# Reading a minibinder's interface with a DUF7352 protein

A phenylalanine sits between a proline and an aspartate in an acidic loop of our target, a DUF7352 domain-containing protein. Its ring and a short helix of valine, proline and histidine are our landmarks as we modify a 64-residue helical minibinder. Every structure and binding outcome here comes from computation, not measurement.

Target sequence: MKTIHKFRLEPGKEPTTLTLKEGYRVVRSEYIVPHKAVYLWVEQPLNVTTPTLERQFRVAHSGEPVPDSYEYLDTALDPFDPEAYHVFAVPVGEESLFNPAGEGASNDTLSRHNWQHTAIS

Starting binder: GYYYKYIDRGIELAYELPPEEAIAAFRRYQEEKGASEADIAFMMDYYERYIIRVVAEDKRAAAQ

The starting binder has no reliably modelled position on the target. Each trial makes substitutions in the parent sequence, the best design so far, and is compared with it.

## Trial 1: I51W and D58Q

Does the I51W/D58Q variant bind at least as well as the parent sequence?

Prediction: No, it falls short. The binder's third helix gains a bulky tryptophan and loses a negative charge. Neither design docks convincingly, so contacts cannot explain the difference.

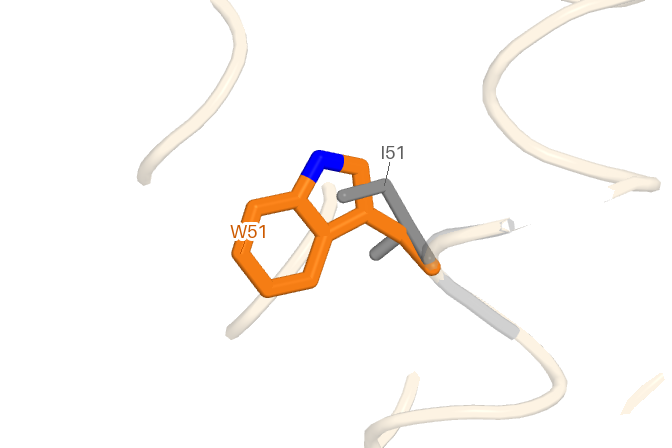
I51W, with no target residue near enough to draw; in all close-ups, old side chains are gray, new ones orange and target residues blue. The close-ups each come from a single predicted structure, whose polar contacts are dashed; the text counts only contacts that most of the models share.

## Trial 2: Y15Q and D58S

Do Y15Q and D58S improve recognition of the target?

Prediction: No, recognition worsens. Smaller polar groups replace a first-helix ring and a third-helix acid. The binder's position remains uncertain, leaving no structural explanation.

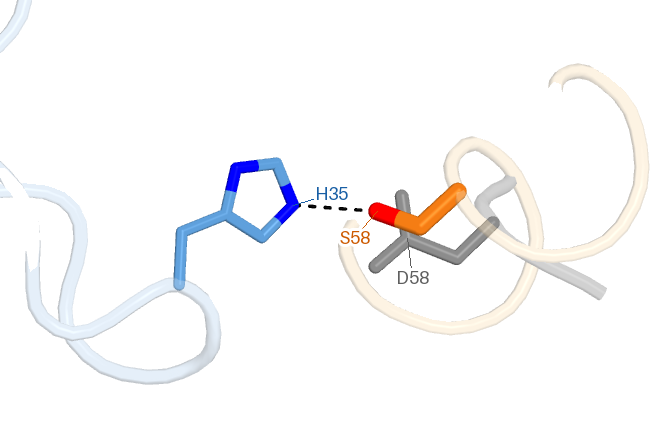
D58S beside target H35.

## Trial 3: Y46M and D58T

Would I regret ordering Y46M with D58T?

Prediction: No, binding improves. A defined pose emerges, with binder M46 against target F80 and binder T58 hydrogen-bonded to target H35. Flexible methionine may fit the ring better than tyrosine does, though either substitution could be responsible. This variant becomes the parent sequence.

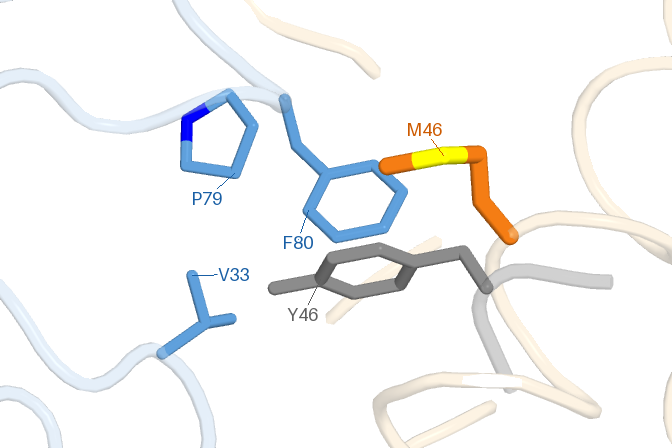
Y46M with target V33, P79 and F80.

## Trial 4: Y3L and D8N

What happens to binding with Y3L and D8N?

Prediction: It likely drops sharply. In the parent's first helix, Y3 only grazes target F80, while D8 forms a salt bridge with target K36. Asparagine keeps the shape but lacks the charge, which may help explain why the pose becomes uncertain.

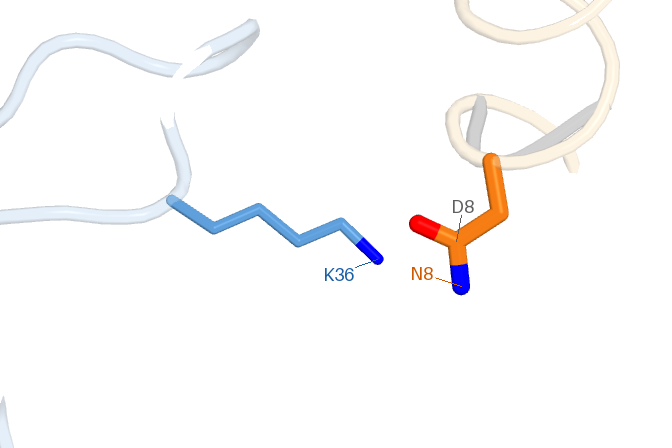
D8N near target K36, overlaid on the parent's pose.

## Trial 5: Y4F, M46I and I51M

Do Y4F, M46I and I51M make this a weaker binder?

Prediction: Yes, much weaker. Binder Y4 has a backbone-to-backbone hydrogen bond with target F80, which binder M46 also touches. Binder I51 rests against target V33, P34 and F80. The replacements are all hydrophobic, yet reliable docking disappears, suggesting that exact shape or the tyrosine hydroxyl matters.

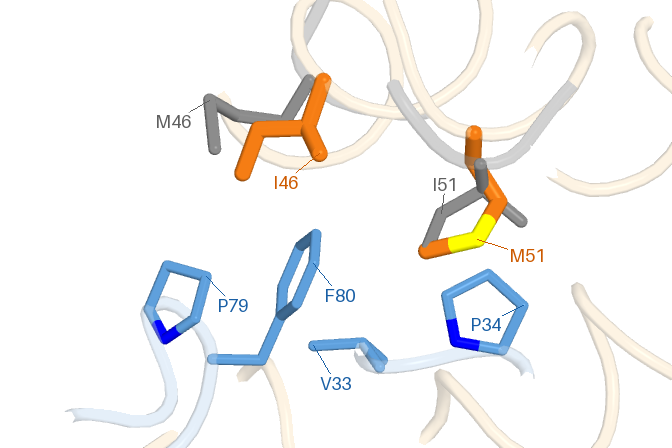
I51M and M46I with target V33, P34, P79 and F80, overlaid on the parent's pose.

## Trial 6: Y3H and I11Y

What is the effect of Y3H and I11Y on binding?

Prediction: Negative, and strongly so. Binder I11 covers target V33 and P34, where a larger tyrosine may not fit. Histidine also alters the binder's light contact with target F80, and the variant has no dependable pose.

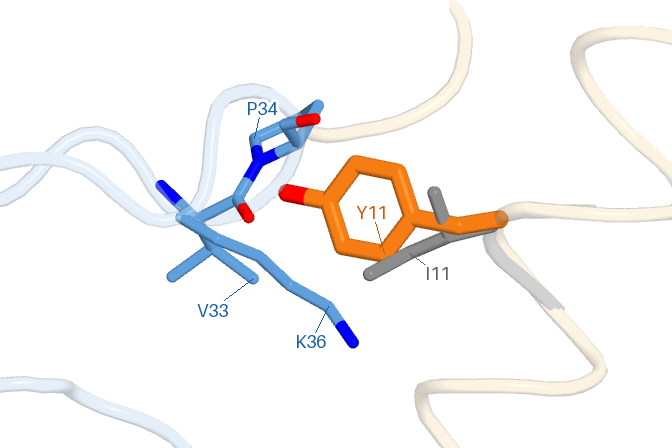
I11Y with target V33, P34 and K36, overlaid on the parent's pose.

## Trial 7: D8L, Y15I and Y50W

Can D8L, Y15I and Y50W match or beat the parent sequence?

Prediction: No, they fall far short. Leucine cannot form the salt bridge to target K36, nor isoleucine the hydrogen bond from binder Y15 to the target's P34 backbone. Binder Y50 bonds to the target's V33 backbone and lies against V33, P34 and F80, where tryptophan may be too bulky. Any of these could unsettle the pose.

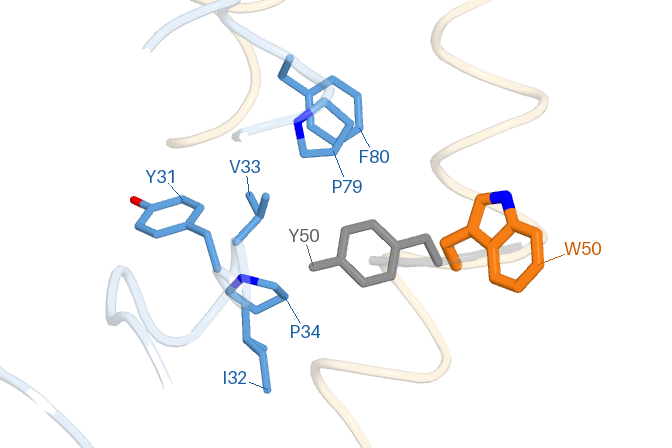
Y50W among target Y31, I32, V33, P34, P79 and F80, overlaid on the parent's pose.

## Trial 8: Y3F and M46F

Is the target recognized better with Y3F and M46F?

Prediction: No, far worse. Both binder positions border target F80, and the variant no longer docks reliably. Aromatic rings often pair well, but a rigid ring at 46 may fit less readily than methionine.

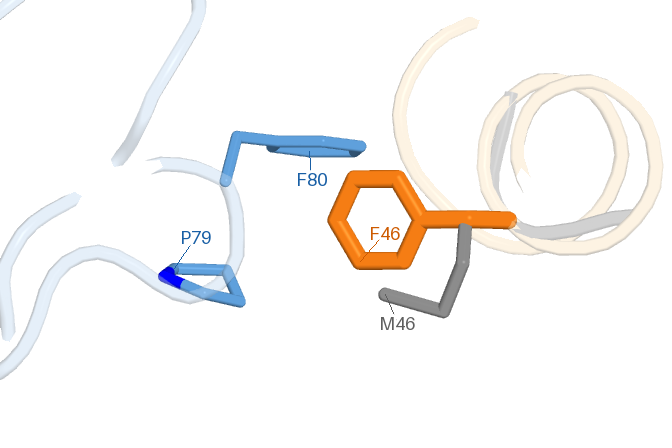
M46F beside target P79 and F80, overlaid on the parent's pose.

## Trial 9: M46Y, Y50E and V54T

Is M46Y/Y50E/V54T an order I would regret?

Prediction: Probably; binding gets much worse. Tyrosine returns beside target F80, an acid replaces the binder ring covering target V33 and P34, and threonine makes the binder's V54 contact with P34 more polar. No clear pose survives, plausibly because this nonpolar surface poorly compensates for burying polar groups.

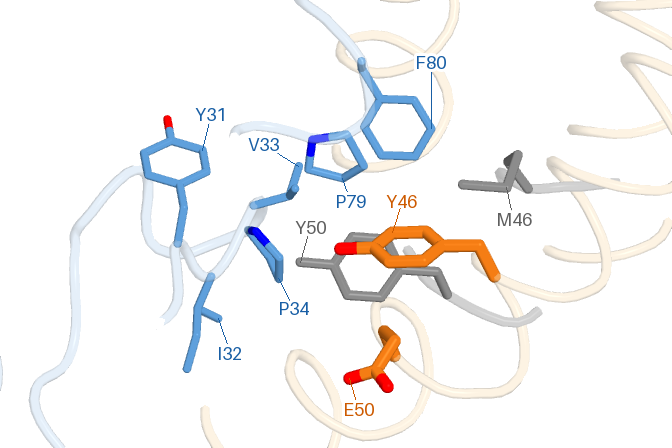
Y50E and M46Y with target Y31, I32, V33, P34, P79 and F80.

## Trial 10: Y15V and T58V

How does binding respond to Y15V and T58V?

Prediction: It likely falls steeply. The parent's Y15 and T58 hydrogen-bond to the target's P34 backbone and H35, respectively. Valine's side chain can do neither, which may account for the loss of a defined pose.

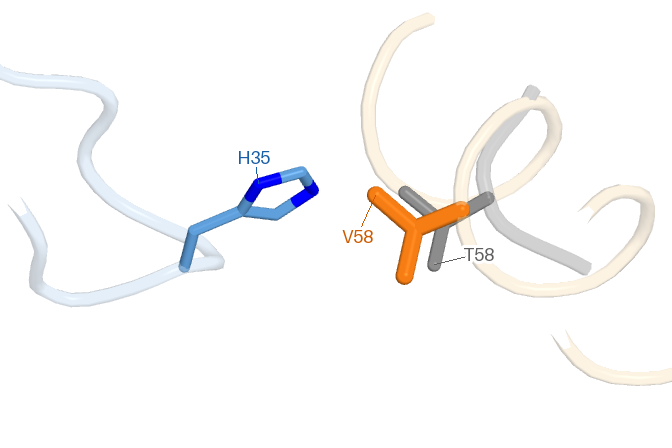
T58V beside target H35, overlaid on the parent's pose.

## Trial 11: G1Y and Y2E

Do G1Y and Y2E weaken the binder?

Prediction: No, binding is about the same. Binder G1 only brushes target D81, and Y2 has no lasting partner. Neither replacement engages the target, so the binder's tip seems tolerant. The parent sequence stays.

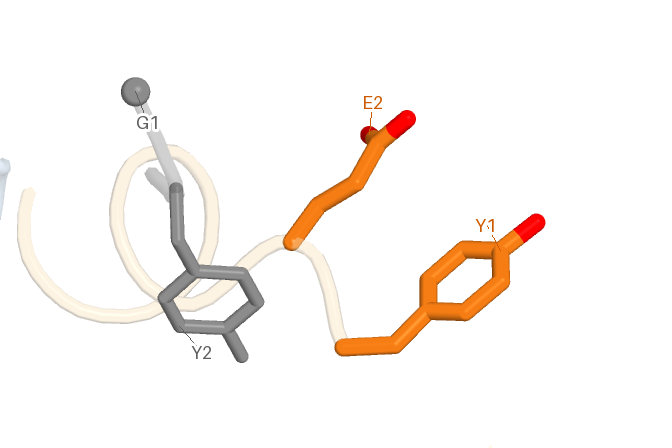
G1Y and Y2E, with no target residue near enough to draw.

## Trial 12: Y4F, I7M and D8E

What verdict describes the effect of Y4F, I7M and D8E on binding?

Prediction: Negative, by a wide margin. Binder Y4 and I7 both meet target F80, and binder D8 pairs with target K36. Despite conservative chemistry, docking becomes unreliable. Glutamate keeps the charge but reaches farther, so geometry may matter here.

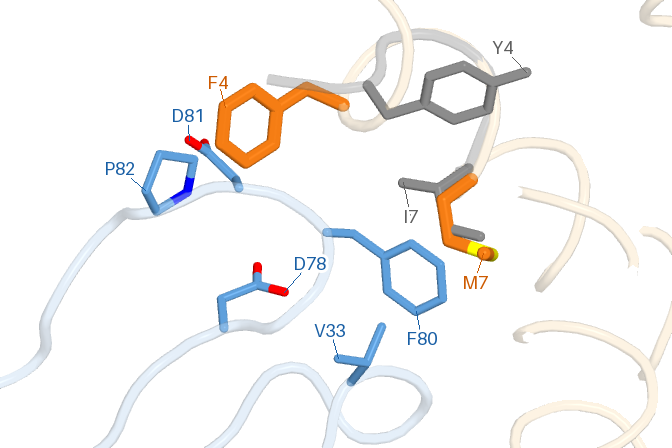
Y4F and I7M with target V33, D78, F80, D81 and P82, overlaid on the parent's pose.

## Trial 13: Y2Q, D8E and I11V

Does the Y2Q/D8E/I11V variant at least equal the parent sequence?

Prediction: No, it falls well below. The pose is again unresolved. Since binder Y2 has no stable contact, the likelier causes are the longer acid facing target K36 or the smaller valine covering less of target V33 and P34.

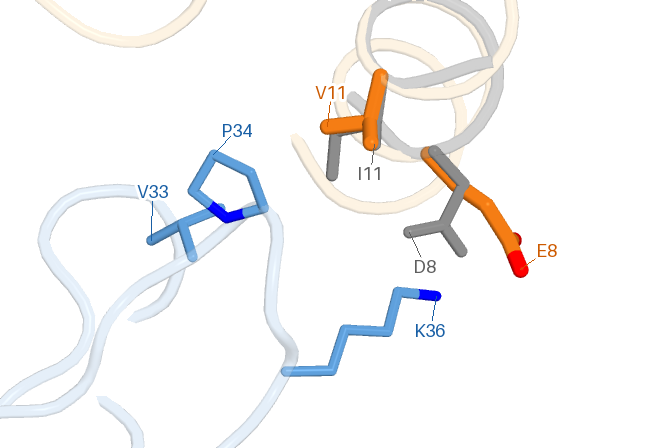
I11V and D8E with target V33, P34 and K36, overlaid on the parent's pose.

## Trial 14: G1S, F42Y and T58D

Do G1S, F42Y and T58D confer better recognition?

Prediction: Yes, recognition improves. The restored binder D58 hydrogen-bonds to target H35, as threonine does, and also nestles against it. Binder S1, like glycine, only skims target D81, and neither ring at binder position 42 makes a lasting contact. Aspartate may suit the histidine better, but its contribution is not isolated. All three substitutions enter the parent sequence.

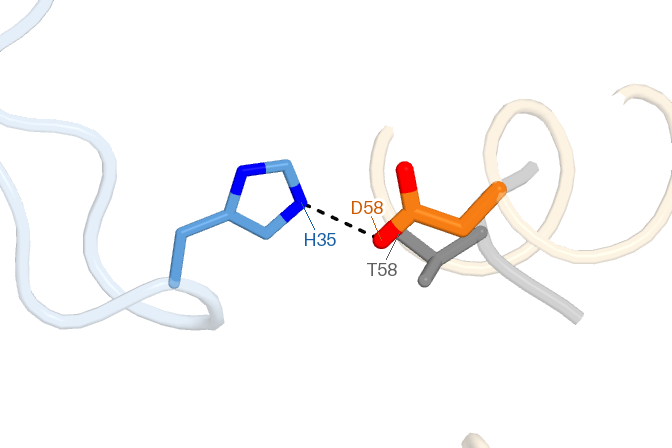
T58D beside target H35.

## Trial 15: I11H and Y50H

Would ordering I11H with Y50H be cause for regret?

Prediction: Probably; binding gets worse. Binder H11 still touches target V33 and P34, but is more polar than isoleucine. At binder position 50, tyrosine bonds to the target's Y31 and V33 backbones and contacts V33, P34, P79 and F80; histidine retains only P79. Binder Y42 and M46 gain contacts with target P79, and binder V54 with target I32, apparently without compensating.

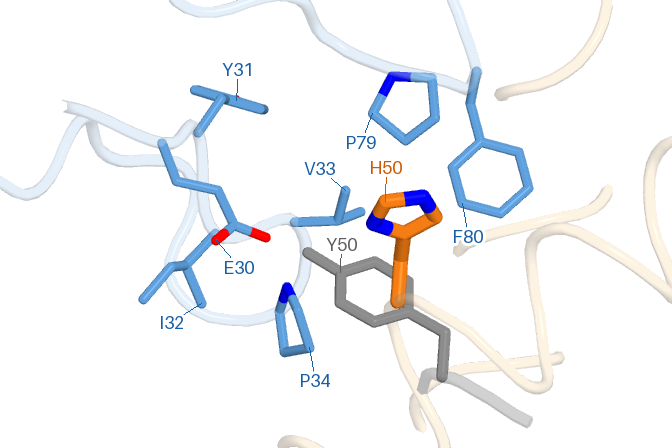
Y50H among target E30, Y31, I32, V33, P34, P79 and F80.

## Trial 16: Y4E and I7A

Which way does binding move with Y4E and I7A?

Prediction: It likely goes down. The parent's Y4 hydrogen-bonds to target D78 and leans on D81, whereas glutamate brings a like charge close to D81. Alanine loses binder I7's contact with target F80. Repulsion and lost packing may both contribute.

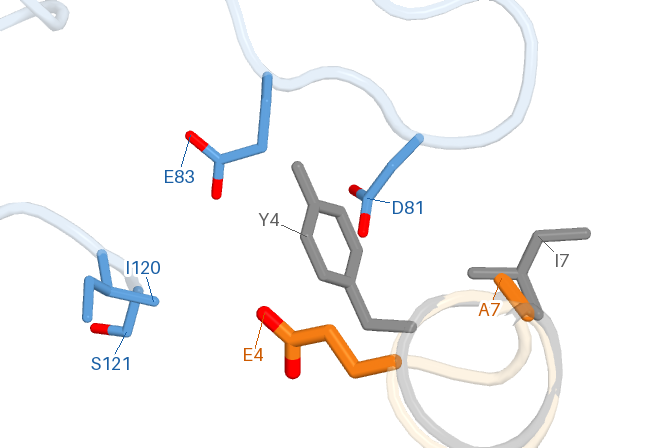
Y4E and I7A with target D81, E83, I120 and S121.

## Trial 17: I51Y and V54L

Is the I51Y/V54L variant a weaker binder?

Prediction: Yes, far weaker. Binder I51 and V54 both sit against target P34, with I51 also reaching V33 and F80. Enlarging both may crowd the target's short helix, and the binder no longer settles into place.

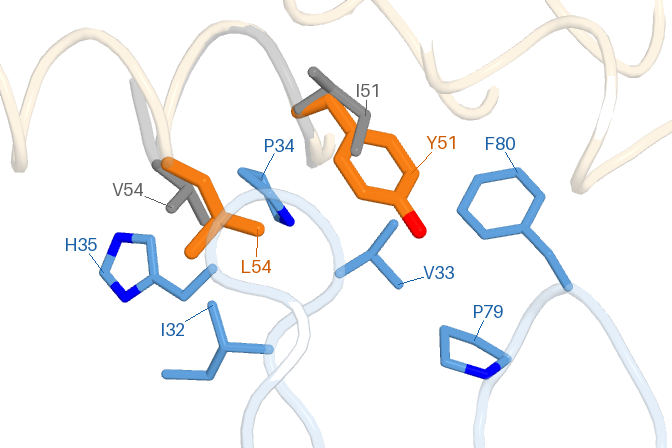
I51Y and V54L with target I32, V33, P34, H35, P79 and F80, overlaid on the parent's pose.

## Trial 18: K5Q and Y50H

How do K5Q and Y50H affect binding?

Prediction: Positive, and strongly so. Binder H50 contacts less than tyrosine does, but keeps both the packing and the backbone hydrogen bond at target V33. Binder S1 gains a bond to the target's F80 backbone, and binder Y4 shifts from target D81 onto V33 and D78. Binder D58 loses its packing against target H35.

Neither lysine nor glutamine at binder position 5 engages the target, so contacts explain the gain only partly. The contrast with trial 15 suggests that I11H is costly, that K5Q helps indirectly, or both. K5Q and Y50H are carried forward.

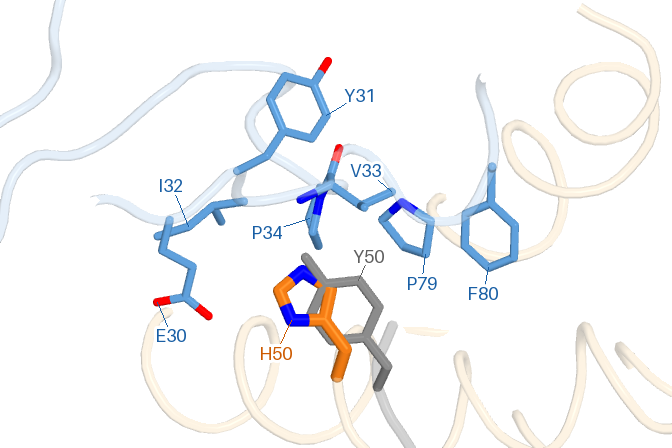
Y50H with target E30, Y31, I32, V33, P34, P79 and F80.

## Trial 19: I51L, R53G and E57Q

Does the I51L/R53G/E57Q variant clear the bar set by the parent sequence?

Prediction: No, it falls short. Leucine preserves the contacts with target V33 and P34, but salt bridges vanish between binder R53 and target E30, and between binder E57 and target K6. Binder Y4 also leaves target V33, and binder V54 leaves target H35. The lost charge pairs are plausible causes, and glycine may destabilize the helix.

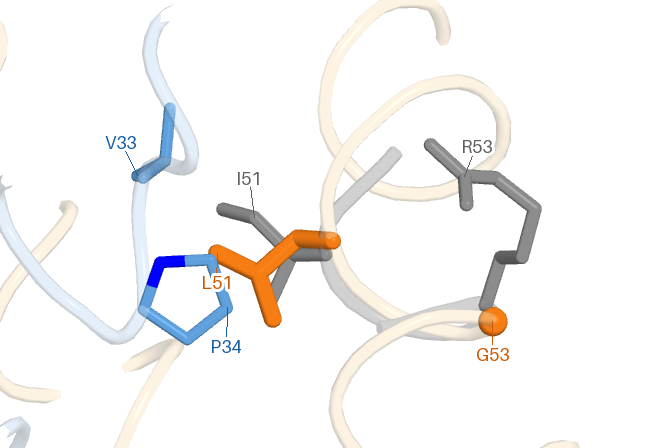
I51L and R53G with target V33 and P34.

## What this target wants

The best design comes from trial 18 and differs from the start by G1S, K5Q, F42Y, Y46M and Y50H. Its predicted binding is far better, and its interface is modelled with confidence.

Final binder: SYYYQYIDRGIELAYELPPEEAIAAFRRYQEEKGASEADIAYMMDMYERHIIRVVAEDKRAAAQ

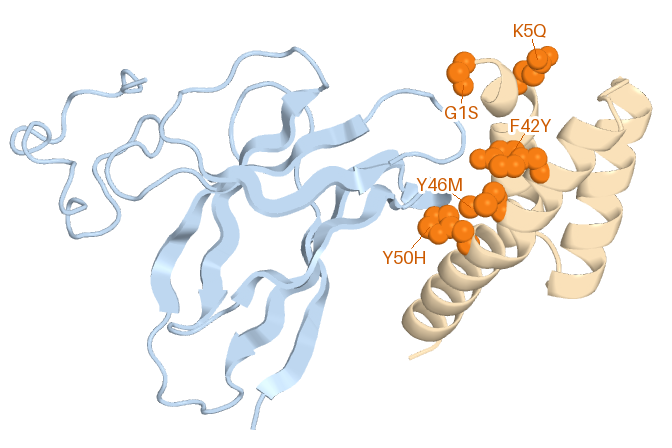
The final complex, with the target pale blue, the binder pale orange and side chains that differ from the start as orange spheres.

The predictions favor enclosing target F80 with binder Y3, Y4, I7, Y42 and a flexible M46. Target V33 and P34 suit compact aliphatic side chains: binder I11 and I51 cover both, while V54 and V55 meet P34.

Hydrogen-bonding side chains border this core. Binder S1, Y42 and H50 reach the target backbone at F80, P79 and V33, respectively, while binder Y4 bonds to target D78 and binder D58 to target H35. The favored charge pairs are binder D8 with target K36, binder R53 with target E30, and binder E57 with target K6.

Because substitutions come in groups, individual blame remains an inference. The predictions nevertheless argue against rings at binder positions 11, 46 and 51, an acid at 4 or 50, alanine at 7, and lengthening or neutralizing D8. They favor keeping close-fitting hydrophobic contacts together with the polar partners around them.